The target was pyrimidine/purine nucleoside phosphorylase.

Target sequence: MSQFENVTIIKKANVYYDGKVTSRSILFQDGSKKTLGILMPGQYDFGTDEKEIMEILDGELLVKLPGQEVWSEIKGGQSFEVPAKSRFQMDVKKISDYCCSYIQNS

Starting nanobody, numbered sequentially along the chain: QVQLQESGGGLVQAGGSLRLSCAASGSISSFLLMGWYRQAPGKEREFVAAILYNGVTNYADSVKGRFTISRDNAKNTVYLQMNSLKPEDTAVYYCAVIPLEYLLKTYWGQGTQVTVSS

Here is the predicted structure of the unmutated complex.
Amino acid sequence: MSQFENVTIIKKANVYYDGKVTSRSILFQDGSKKTLGILMPGQYDFGTDEKEIMEILDGELLVKLPGQEVWSEIKGGQSFEVPAKSRFQMDVKKISDYCCSYIQNS
Amino acid sequence: QVQLQESGGGLVQAGGSLRLSCAASGSISSFLLMGWYRQAPGKEREFVAAILYNGVTNYADSVKGRFTISRDNAKNTVYLQMNSLKPEDTAVYYCAVIPLEYLLKTYWGQGTQVTVSS
């Protein structure tokens, strides 16, 4: 069973695309950050500041990563990385449950 | 929105002490987390210590008992008291802060060098 312990959860949700993408921010005691959220079916474009690791806990989507013209299929149990300071697109086929980790580089 | 001014680094002999300070300024006056990270040459940046707004602290195992983190919320300043320093503590030490707001954005200082000679 996967769970987080000893974390701070920000009560107010992050809301995007009129509620079709939502998350809540999780702060760990070492200052690292993740978000837990839901992607409803739909098409989305997101930018990144920090490098992101998107773990899809359940669901199904296509992702188009920066610099690539090909969409990759991602299902529950799979993950993908998005470089810092870039943009990526998702075409979500089924309601998807995700965890996003934010990775700071020097 | 946030500017960090670090101070207190330098050269010290093994067994010695240093105190690092990091003052946060700008339009944000409350911080959920203030902390310190370090990076030695050829290694990844690693967690050292953090203190939450409610006073809860966390330390890397390698520094427990030797380092003490504290904060002065009125001055938006975080301190790292480093005692019983070892050569392996040599690194650039970075201050990090996360504002008390729902978007958890981390702000980083420029780093201050700590060198511990044997």
């Amino acid at each position: 069973m996967s769970q987080f312990e000893n974390v701070t959860i920000i009560k107010k949700a992050n809301v995007y695309y009129d509620g079709k993408v939502t998350s809540r921010s999780i702060l760990f005691q070492d200052g690292s950050k993740k978000t837990l959220g839901i992607l409803m079916p739909g098409q989305y474009d997101f930018g990144t500041d920090e490098k992101e690791i998107m773990e899809i806990l359940d669901g199904e989507l296509l992702v188009k990563l920066p610099g690539q013209e090909v969409w990759s299929e991602i299902k529950g149990g799979q993950s993908f990385e998005v470089p810092a300071k870039s943009r990526f697109q998702m075409d979500v086929k089924k309601i998807s449950d995700y965890c996003c980790s934010y990775i700071q580089n020097s | 929105q946030v500017q960090l001014q670090e101070s207190g680094g330098g050269l010290v002999q093994a067994g010695g002490s240093l105190r690092l300070s990091c003052a946060a300024s700008g339009s944000i006056s409350s911080f959920l987390l203030m902390g310190w990270y370090r990076q030695a040459p050829g290694k990844e940046r690693e967690f050292v210590a953090a203190i939450l707004y409610n006073g809860v602290t966390n330390y890397a195992d390698s520094v427990k008992g030797r380092f003490t983190i504290s904060r002065d919320n009125a001055k938006n300043t975080v301190y790292l008291q480093m005692n019983s320093l070892k050569p392996e503590d040599t690194a650039v030490y970075y201050c990090a802060v996360i504002p008390l707001e729902y978007l958890l954005k981390t702000y980083w200082g420029q780093g201050t060098q700590v060198t511990v000679s044997s």

However plausible they may seem, the structures and binding effects described here were predicted, not measured.

What p.Leu33Phe + p.Leu52Tyr + p.Leu103Ser + p.Thr106Tyr produced in the nanobody was weaker predicted binding. In the parent sequence (the best design so far), binder Leu33 in the CDR1 loop lay against target Leu27 and Gly31, and binder Thr106 in CDR3 hydrogen-bonded to target Lys33. The other two mutated leucines only grazed the target. The variant could not be placed reliably. Three new aromatic rings may have crowded the interface, but no single mutation could be blamed, and the starting sequence was kept.

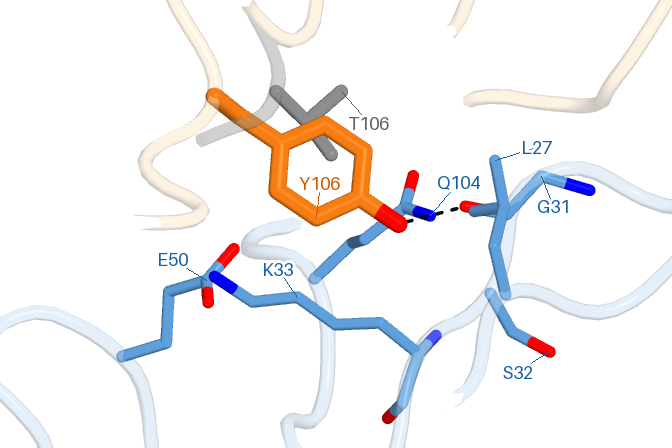
Binder p.Thr106Tyr is shown with the old side chain in gray, the new one in orange and target residues, including Lys33, Glu50 and Gln104, in blue. Throughout, dashed lines are the polar contacts of just the one model drawn; the description keeps to bonds found in a majority of the models.

Were the binder to take on p.Leu104Phe, the predicted result would be a loss of binding. Leu104 of CDR3 nestled among target Ile10, Ser25, Leu27 and Lys33, and its backbone hydrogen-bonded to that lysine. With phenylalanine, no dependable binding geometry emerged. Both side chains are hydrophobic, so the difficulty was probably the size or flat shape of the ring.

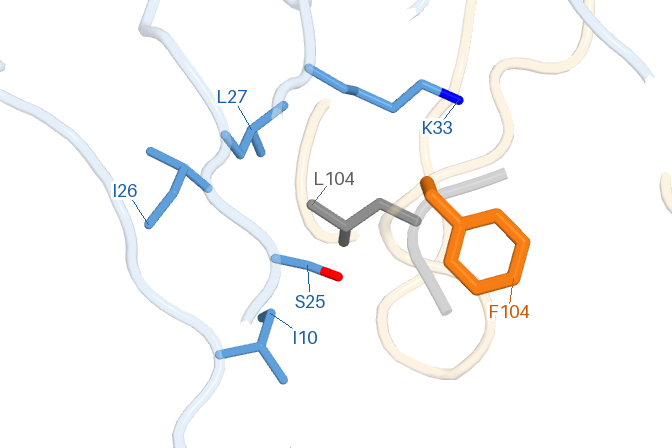
Binder p.Leu104Phe is overlaid on the parent pose beside target Ile10, Ser25, Leu27 and Lys33.

Under p.Ser30Gly, computed binding to the target was impaired. Ser30 of CDR1 had no lasting target contact, and the variant's position was uncertain, so contacts did not explain the result. Glycine allows a backbone more freedom and may have loosened the loop.

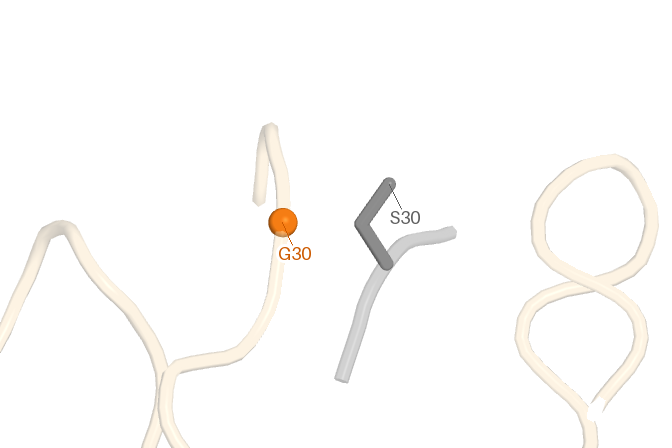
Binder p.Ser30Gly is shown with no target residue close enough to draw.

The p.Met34Arg variant was predicted to bind the target worse. Met34 of CDR1 had not engaged the target consistently, and the arginine variant found no convincing orientation. No direct contact at this position accounted for the loss, which suggested an indirect effect on this parent sequence.

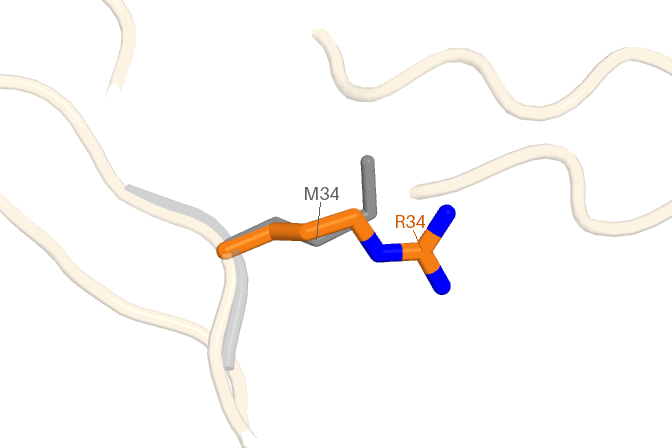
Binder p.Met34Arg is overlaid on the parent pose, with no target residue in drawing range.

The combination p.Ile98Asn + p.Tyr102Met + p.Leu103Thr + p.Leu104Val likely disfavored complex formation, according to the prediction. All four mutations lay in CDR3, where Ile98 had rested on target Gly31, while binder Tyr102 and Leu103 had only brushed the surface around target Asn14. The variant had no well-defined placement. Shortening binder Leu104 while making two aliphatic positions polar may have removed too much hydrophobic surface.

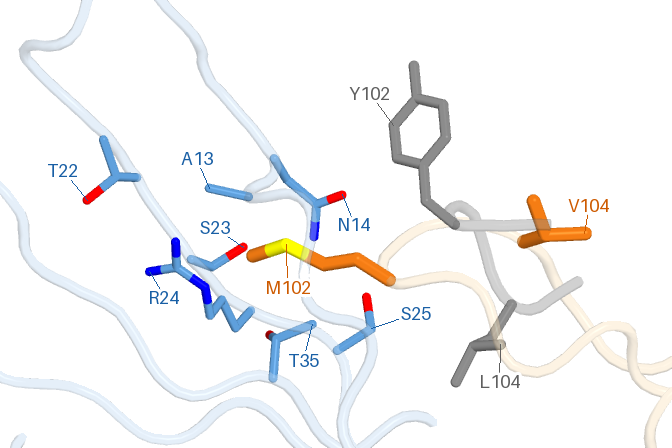
Binder p.Tyr102Met + p.Leu104Val is overlaid on the parent pose, with target residues including Ala13, Asn14 and Ser25.

Grafting p.Leu33Phe + p.Ile98Phe + p.Tyr102Trp + p.Leu103Ile onto the parent sequence loosened its modelled grip on the target. Binder Leu33 and Ile98 had both met target Gly31, whereas binder Tyr102 and Leu103 were marginal contacts. No reliable complex was obtained. A glycine lets its partners approach the backbone closely, and two phenyl rings there may have been too bulky, although neither was tested alone.

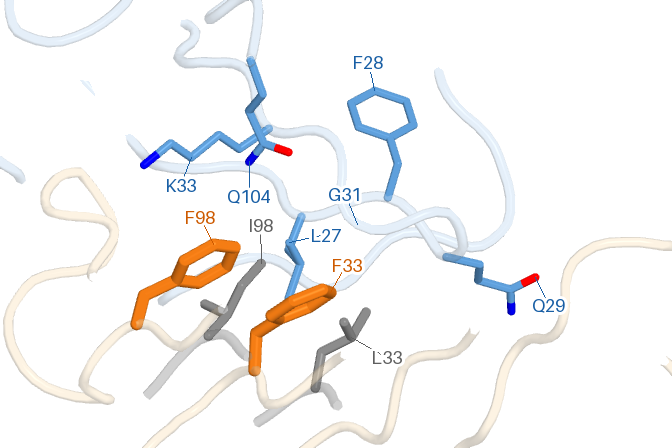
Binder p.Leu33Phe + p.Ile98Phe is shown with target residues including Leu27, Gly31 and Lys33.

What p.Leu32Met + p.Leu52Phe + p.Ile98Thr + p.Leu104Ile produced was weaker computed binding. Binder Leu32 had leaned on target Thr8 and Leu27, which binder Leu52 also skimmed. The other two mutations altered the side chains facing target Gly31 and the patch around target Ile10. The variant's docking was unresolved. Since three replacements were still hydrophobic, shape may have mattered, though the polar threonine could equally have been responsible.

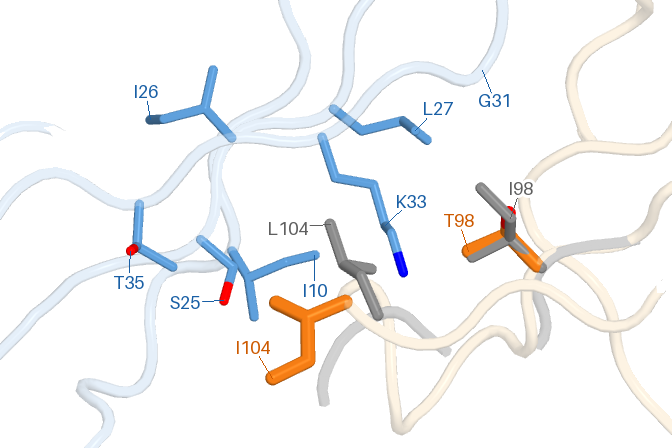
Binder p.Leu104Ile + p.Ile98Thr is overlaid on the parent pose, with target residues including Ile10, Leu27 and Gly31.

Were the binder to adopt p.Phe31Ile, the expected result would be an improvement in binding. Neither phenylalanine nor isoleucine at this CDR1 position held a steady contact with the target, so the benefit had no direct explanation. The smaller side chain may have helped seat the adjacent binder residues Leu32 and Leu33. This variant became the parent sequence.

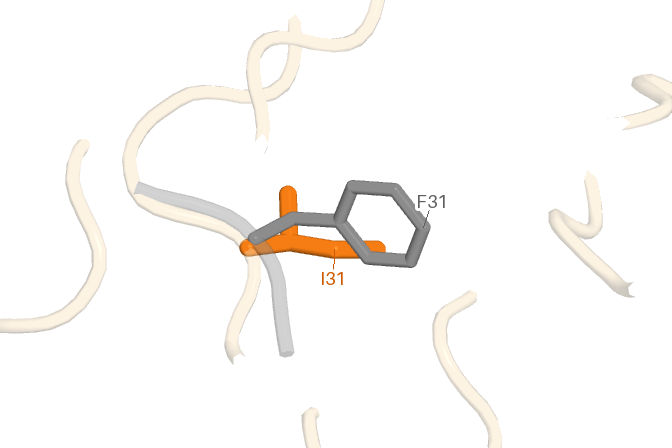
Binder p.Phe31Ile is shown without target residues, none being near enough to draw.

Predicted binding under p.Leu33Asn + p.Tyr102Gln + p.Leu104Val + p.Thr106Asp was severely impaired. In the new parent sequence, binder Tyr102 lay on target Asn14 and made a backbone hydrogen bond to target Ser25, while binder Thr106 bonded to target Lys33 and Gln104. The variant gave no trustworthy arrangement. Aspartate could in principle pair with the lysine, but any such gain was perhaps outweighed by replacing two leucines that covered target Leu27.

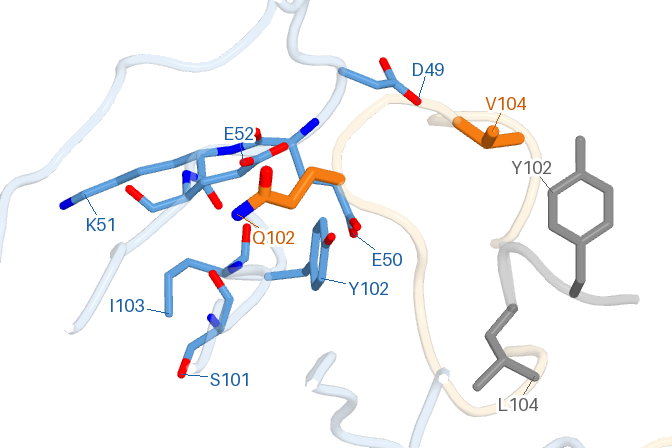
Binder p.Leu104Val + p.Tyr102Gln is overlaid on the parent pose, with target residues including Asp49, Glu50, Lys51 and Glu52.

In the prediction, p.Ile98Val left complex formation essentially unaffected. Shorter by one carbon, this CDR3 side chain exchanged its contact with target Gly31 for one with target Leu27, and binder Leu104 additionally reached target Ile26. The repacking appeared to be an even trade, and the parent sequence stayed as it was.

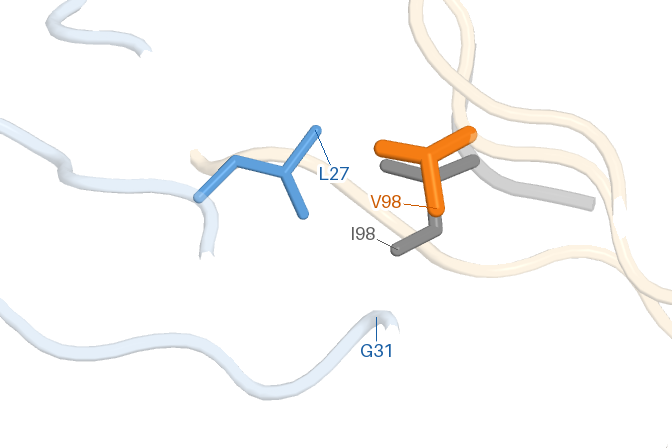
Binder p.Ile98Val is shown with target Leu27 and Gly31.

The p.Leu33Ile + p.Val56Ile + p.Asn58Gly + p.Leu104Arg variant was computed to bind far worse. In CDR2, Asn58 had pressed against target Gln29, which binder Val56 touched only lightly. The variant could not be positioned with confidence. Plausible costs included the missing side chain at binder position 58, altered branching at 33, and a charge at 104, where leucine had met the hydrophobic target residues Ile10 and Leu27.

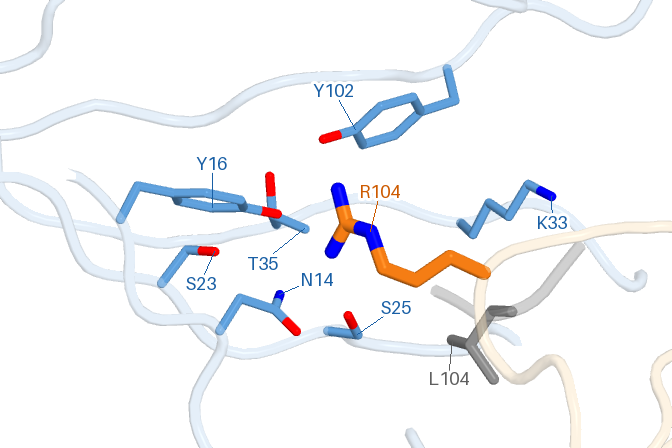
Binder p.Leu104Arg is overlaid on the parent pose, with target residues including Asn14, Tyr16, Ser25 and Lys33.

Grafting p.Leu32Phe onto the parent sequence greatly loosened its predicted grip. The CDR1 leucine had fitted against target Thr8 and Leu27, and no secure fit was found with phenylalanine. Because the mutation stood alone, it offered direct evidence that this position suited leucine better, perhaps for lack of room for a ring.

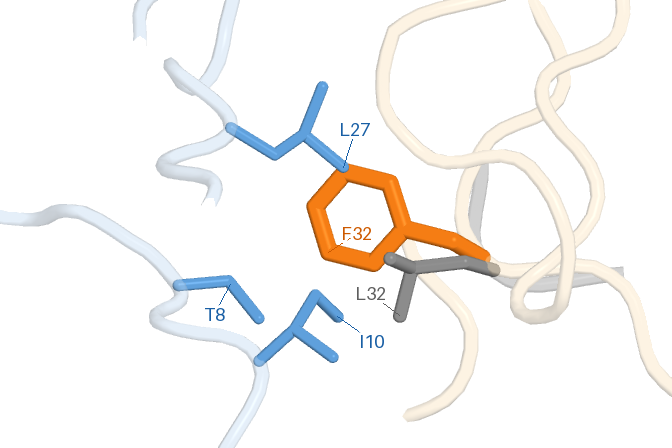
Binder p.Leu32Phe is overlaid on the parent pose beside target Thr8, Ile10 and Leu27.

What p.Met34Arg + p.Val56Ile + p.Ile98Val + p.Pro99Arg produced was much tighter predicted binding. Binder residue 98 again shifted from target Gly31 to Leu27, binder residue 56 still only grazed target Gln29, and binder positions 34 and 99 had no steady contact before or after. New contacts appeared elsewhere: binder Leu52 met target Gln29, binder Leu100 met target Ile10, and binder Tyr102 hydrogen-bonded to the backbone of target Val15.

Removing the proline's backbone constraint may have let CDR3 settle against the target, but no variant isolated that mutation. On their own, p.Ile98Val had been neutral and p.Met34Arg unfavorable in the starting sequence, so context probably mattered. All four mutations were carried forward into the new parent sequence.

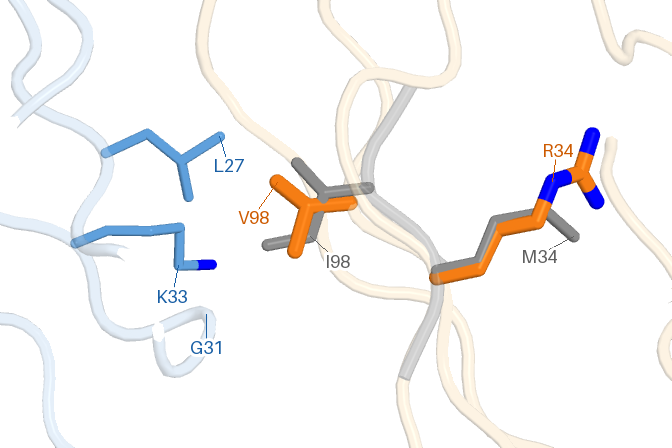
Binder p.Ile98Val + p.Met34Arg is shown with target Leu27, Gly31 and Lys33.

Were the binder to take on p.Ile28Thr, the modelled result would be no real change in binding. Neither residue at this CDR1 position engaged the target steadily, which was consistent with its tolerating a smaller, more polar side chain. The mutation was not retained.

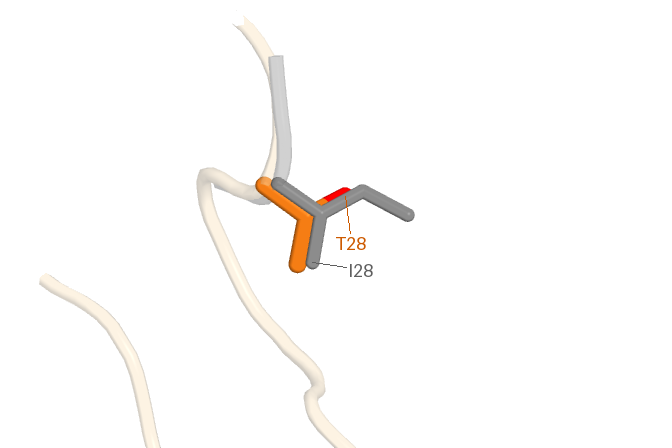
Binder p.Ile28Thr is shown with no target residue near enough to include.

Under p.Leu32Arg + p.Ala50Arg + p.Leu100Phe + p.Thr106Asn, computed binding was greatly impaired. Binder Leu32 and Leu100 had covered target Leu27 and Ile10, respectively, binder Ala50 had just reached target Gln29, and binder Thr106 had bonded to target Lys33 and Gln104. No credible pose remained. Two long, charged side chains may have been hard to accommodate, though the added ring or altered hydrogen bonding could also have contributed.

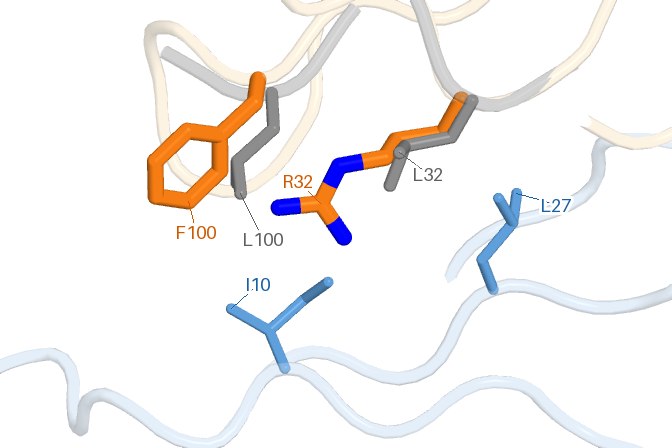
Binder p.Leu32Arg + p.Leu100Phe is overlaid on the parent pose beside target Ile10 and Leu27.

The mutation p.Leu52Trp was predicted to disfavor complex formation strongly. The CDR2 leucine had rested on target Gln29, whereas tryptophan spread across target Thr8, Leu27, Phe28 and Gln29. These broader contacts did not explain the loss. The large indole may have imposed strain, and touching more of a target need not mean fitting it better.

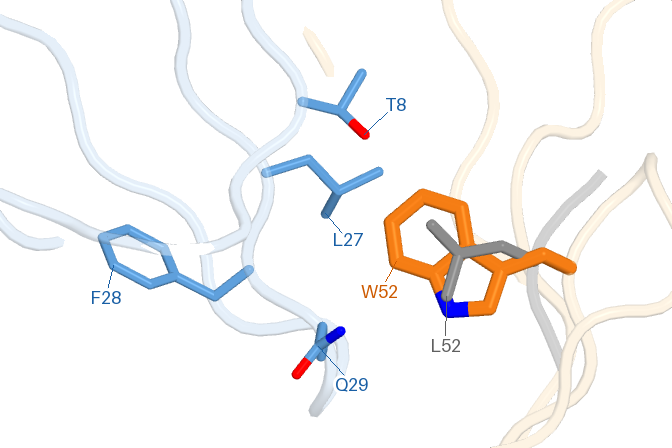
Binder p.Leu52Trp is shown with target Thr8, Leu27, Phe28 and Gln29.

The p.Asn58Ser variant was expected to bind about as well as the parent sequence. Serine kept this CDR2 position against target Gln29 and added a hydrogen bond to it, but binder Leu52 lost its packing against the same glutamine. Gain and loss may have cancelled, and asparagine was kept.

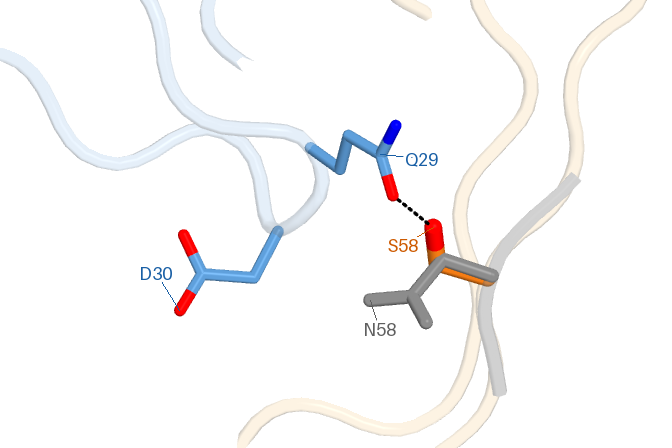
Binder p.Asn58Ser is shown with target Gln29 and Asp30.

Grafting p.Val98Ile + p.Tyr102Pro + p.Leu103Ala + p.Lys105Arg onto the parent sequence sharply loosened its modelled grip. Binder Tyr102 had lain against target Asn14 and Tyr16 and bonded to the backbone of target Val15, while binder Leu103 also met target Asn14. Proline and alanine kept none of these contacts. Binder residue 105 lost its faint touch on target Lys33, and binder Leu104 lost its packing against target Ser25. Binder Ile98 reached both target Leu27 and Gly31, but apparently could not make up for the other CDR3 losses.

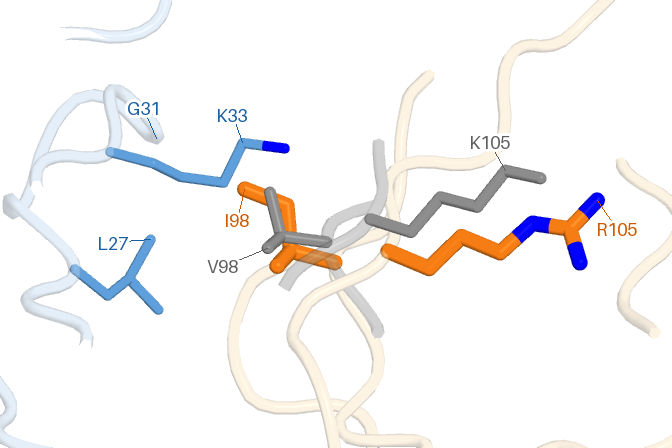
Binder p.Val98Ile + p.Lys105Arg is shown with target Leu27, Gly31 and Lys33.

The best design overall carried p.Phe31Ile + p.Met34Arg + p.Val56Ile + p.Ile98Val + p.Pro99Arg. It was predicted to bind far better than the starting nanobody, with moderate confidence in its interface.

Final sequence: QVQLQESGGGLVQAGGSLRLSCAASGSISSILLRGWYRQAPGKEREFVAAILYNGITNYADSVKGRFTISRDNAKNTVYLQMNSLKPEDTAVYYCAVVRLEYLLKTYWGQGTQVTVSS

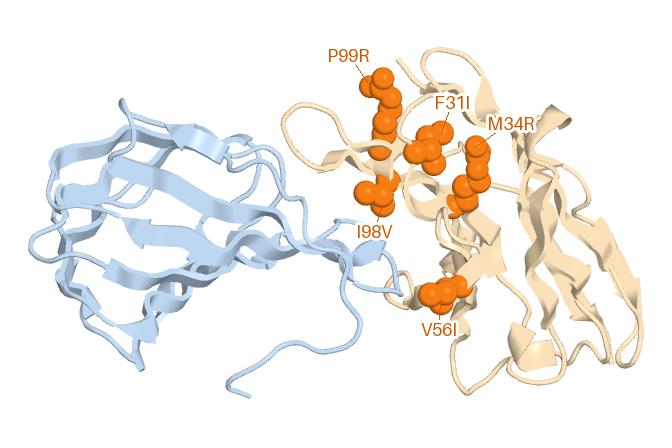
The whole final complex is shown with the target in pale blue, the binder in pale orange and the side chains that differ from the start as orange spheres.

The predictions favored an aliphatic core, with binder Leu32, Leu33, Val98 and Leu104 gathered around target Leu27, and binder Leu100 and Leu104 against target Ile10. Isoleucine served about as well as valine at binder position 98. Beside this core, the preferred design used Tyr102 and Leu103 to cover the target strand from Asn14 to Tyr16, the tyrosine supplying both a ring and a hydrogen bond. Target Gln29 was met by binder Leu52 and a small polar residue, asparagine or serine, at binder position 58, while binder Thr106 hydrogen-bonded to target Lys33 and Gln104. The binder's framework also took part through residues that were never varied: Tyr37 and Phe47 at target Asp30, Trp108 at target Gln104, and Gln39 and Arg45 at target Ser106.

The predictions argued most clearly against phenylalanine at binder positions 32 and 104, tryptophan at 52 and glycine at 30. Less directly, they disfavored polar or charged residues in the aliphatic core and the trimming of binder residues 102 and 103. They favored keeping the contact leucines while adjusting nearby loop positions, with Ile31, and with Arg34 and Arg99 only as part of the combination in which they were tested together.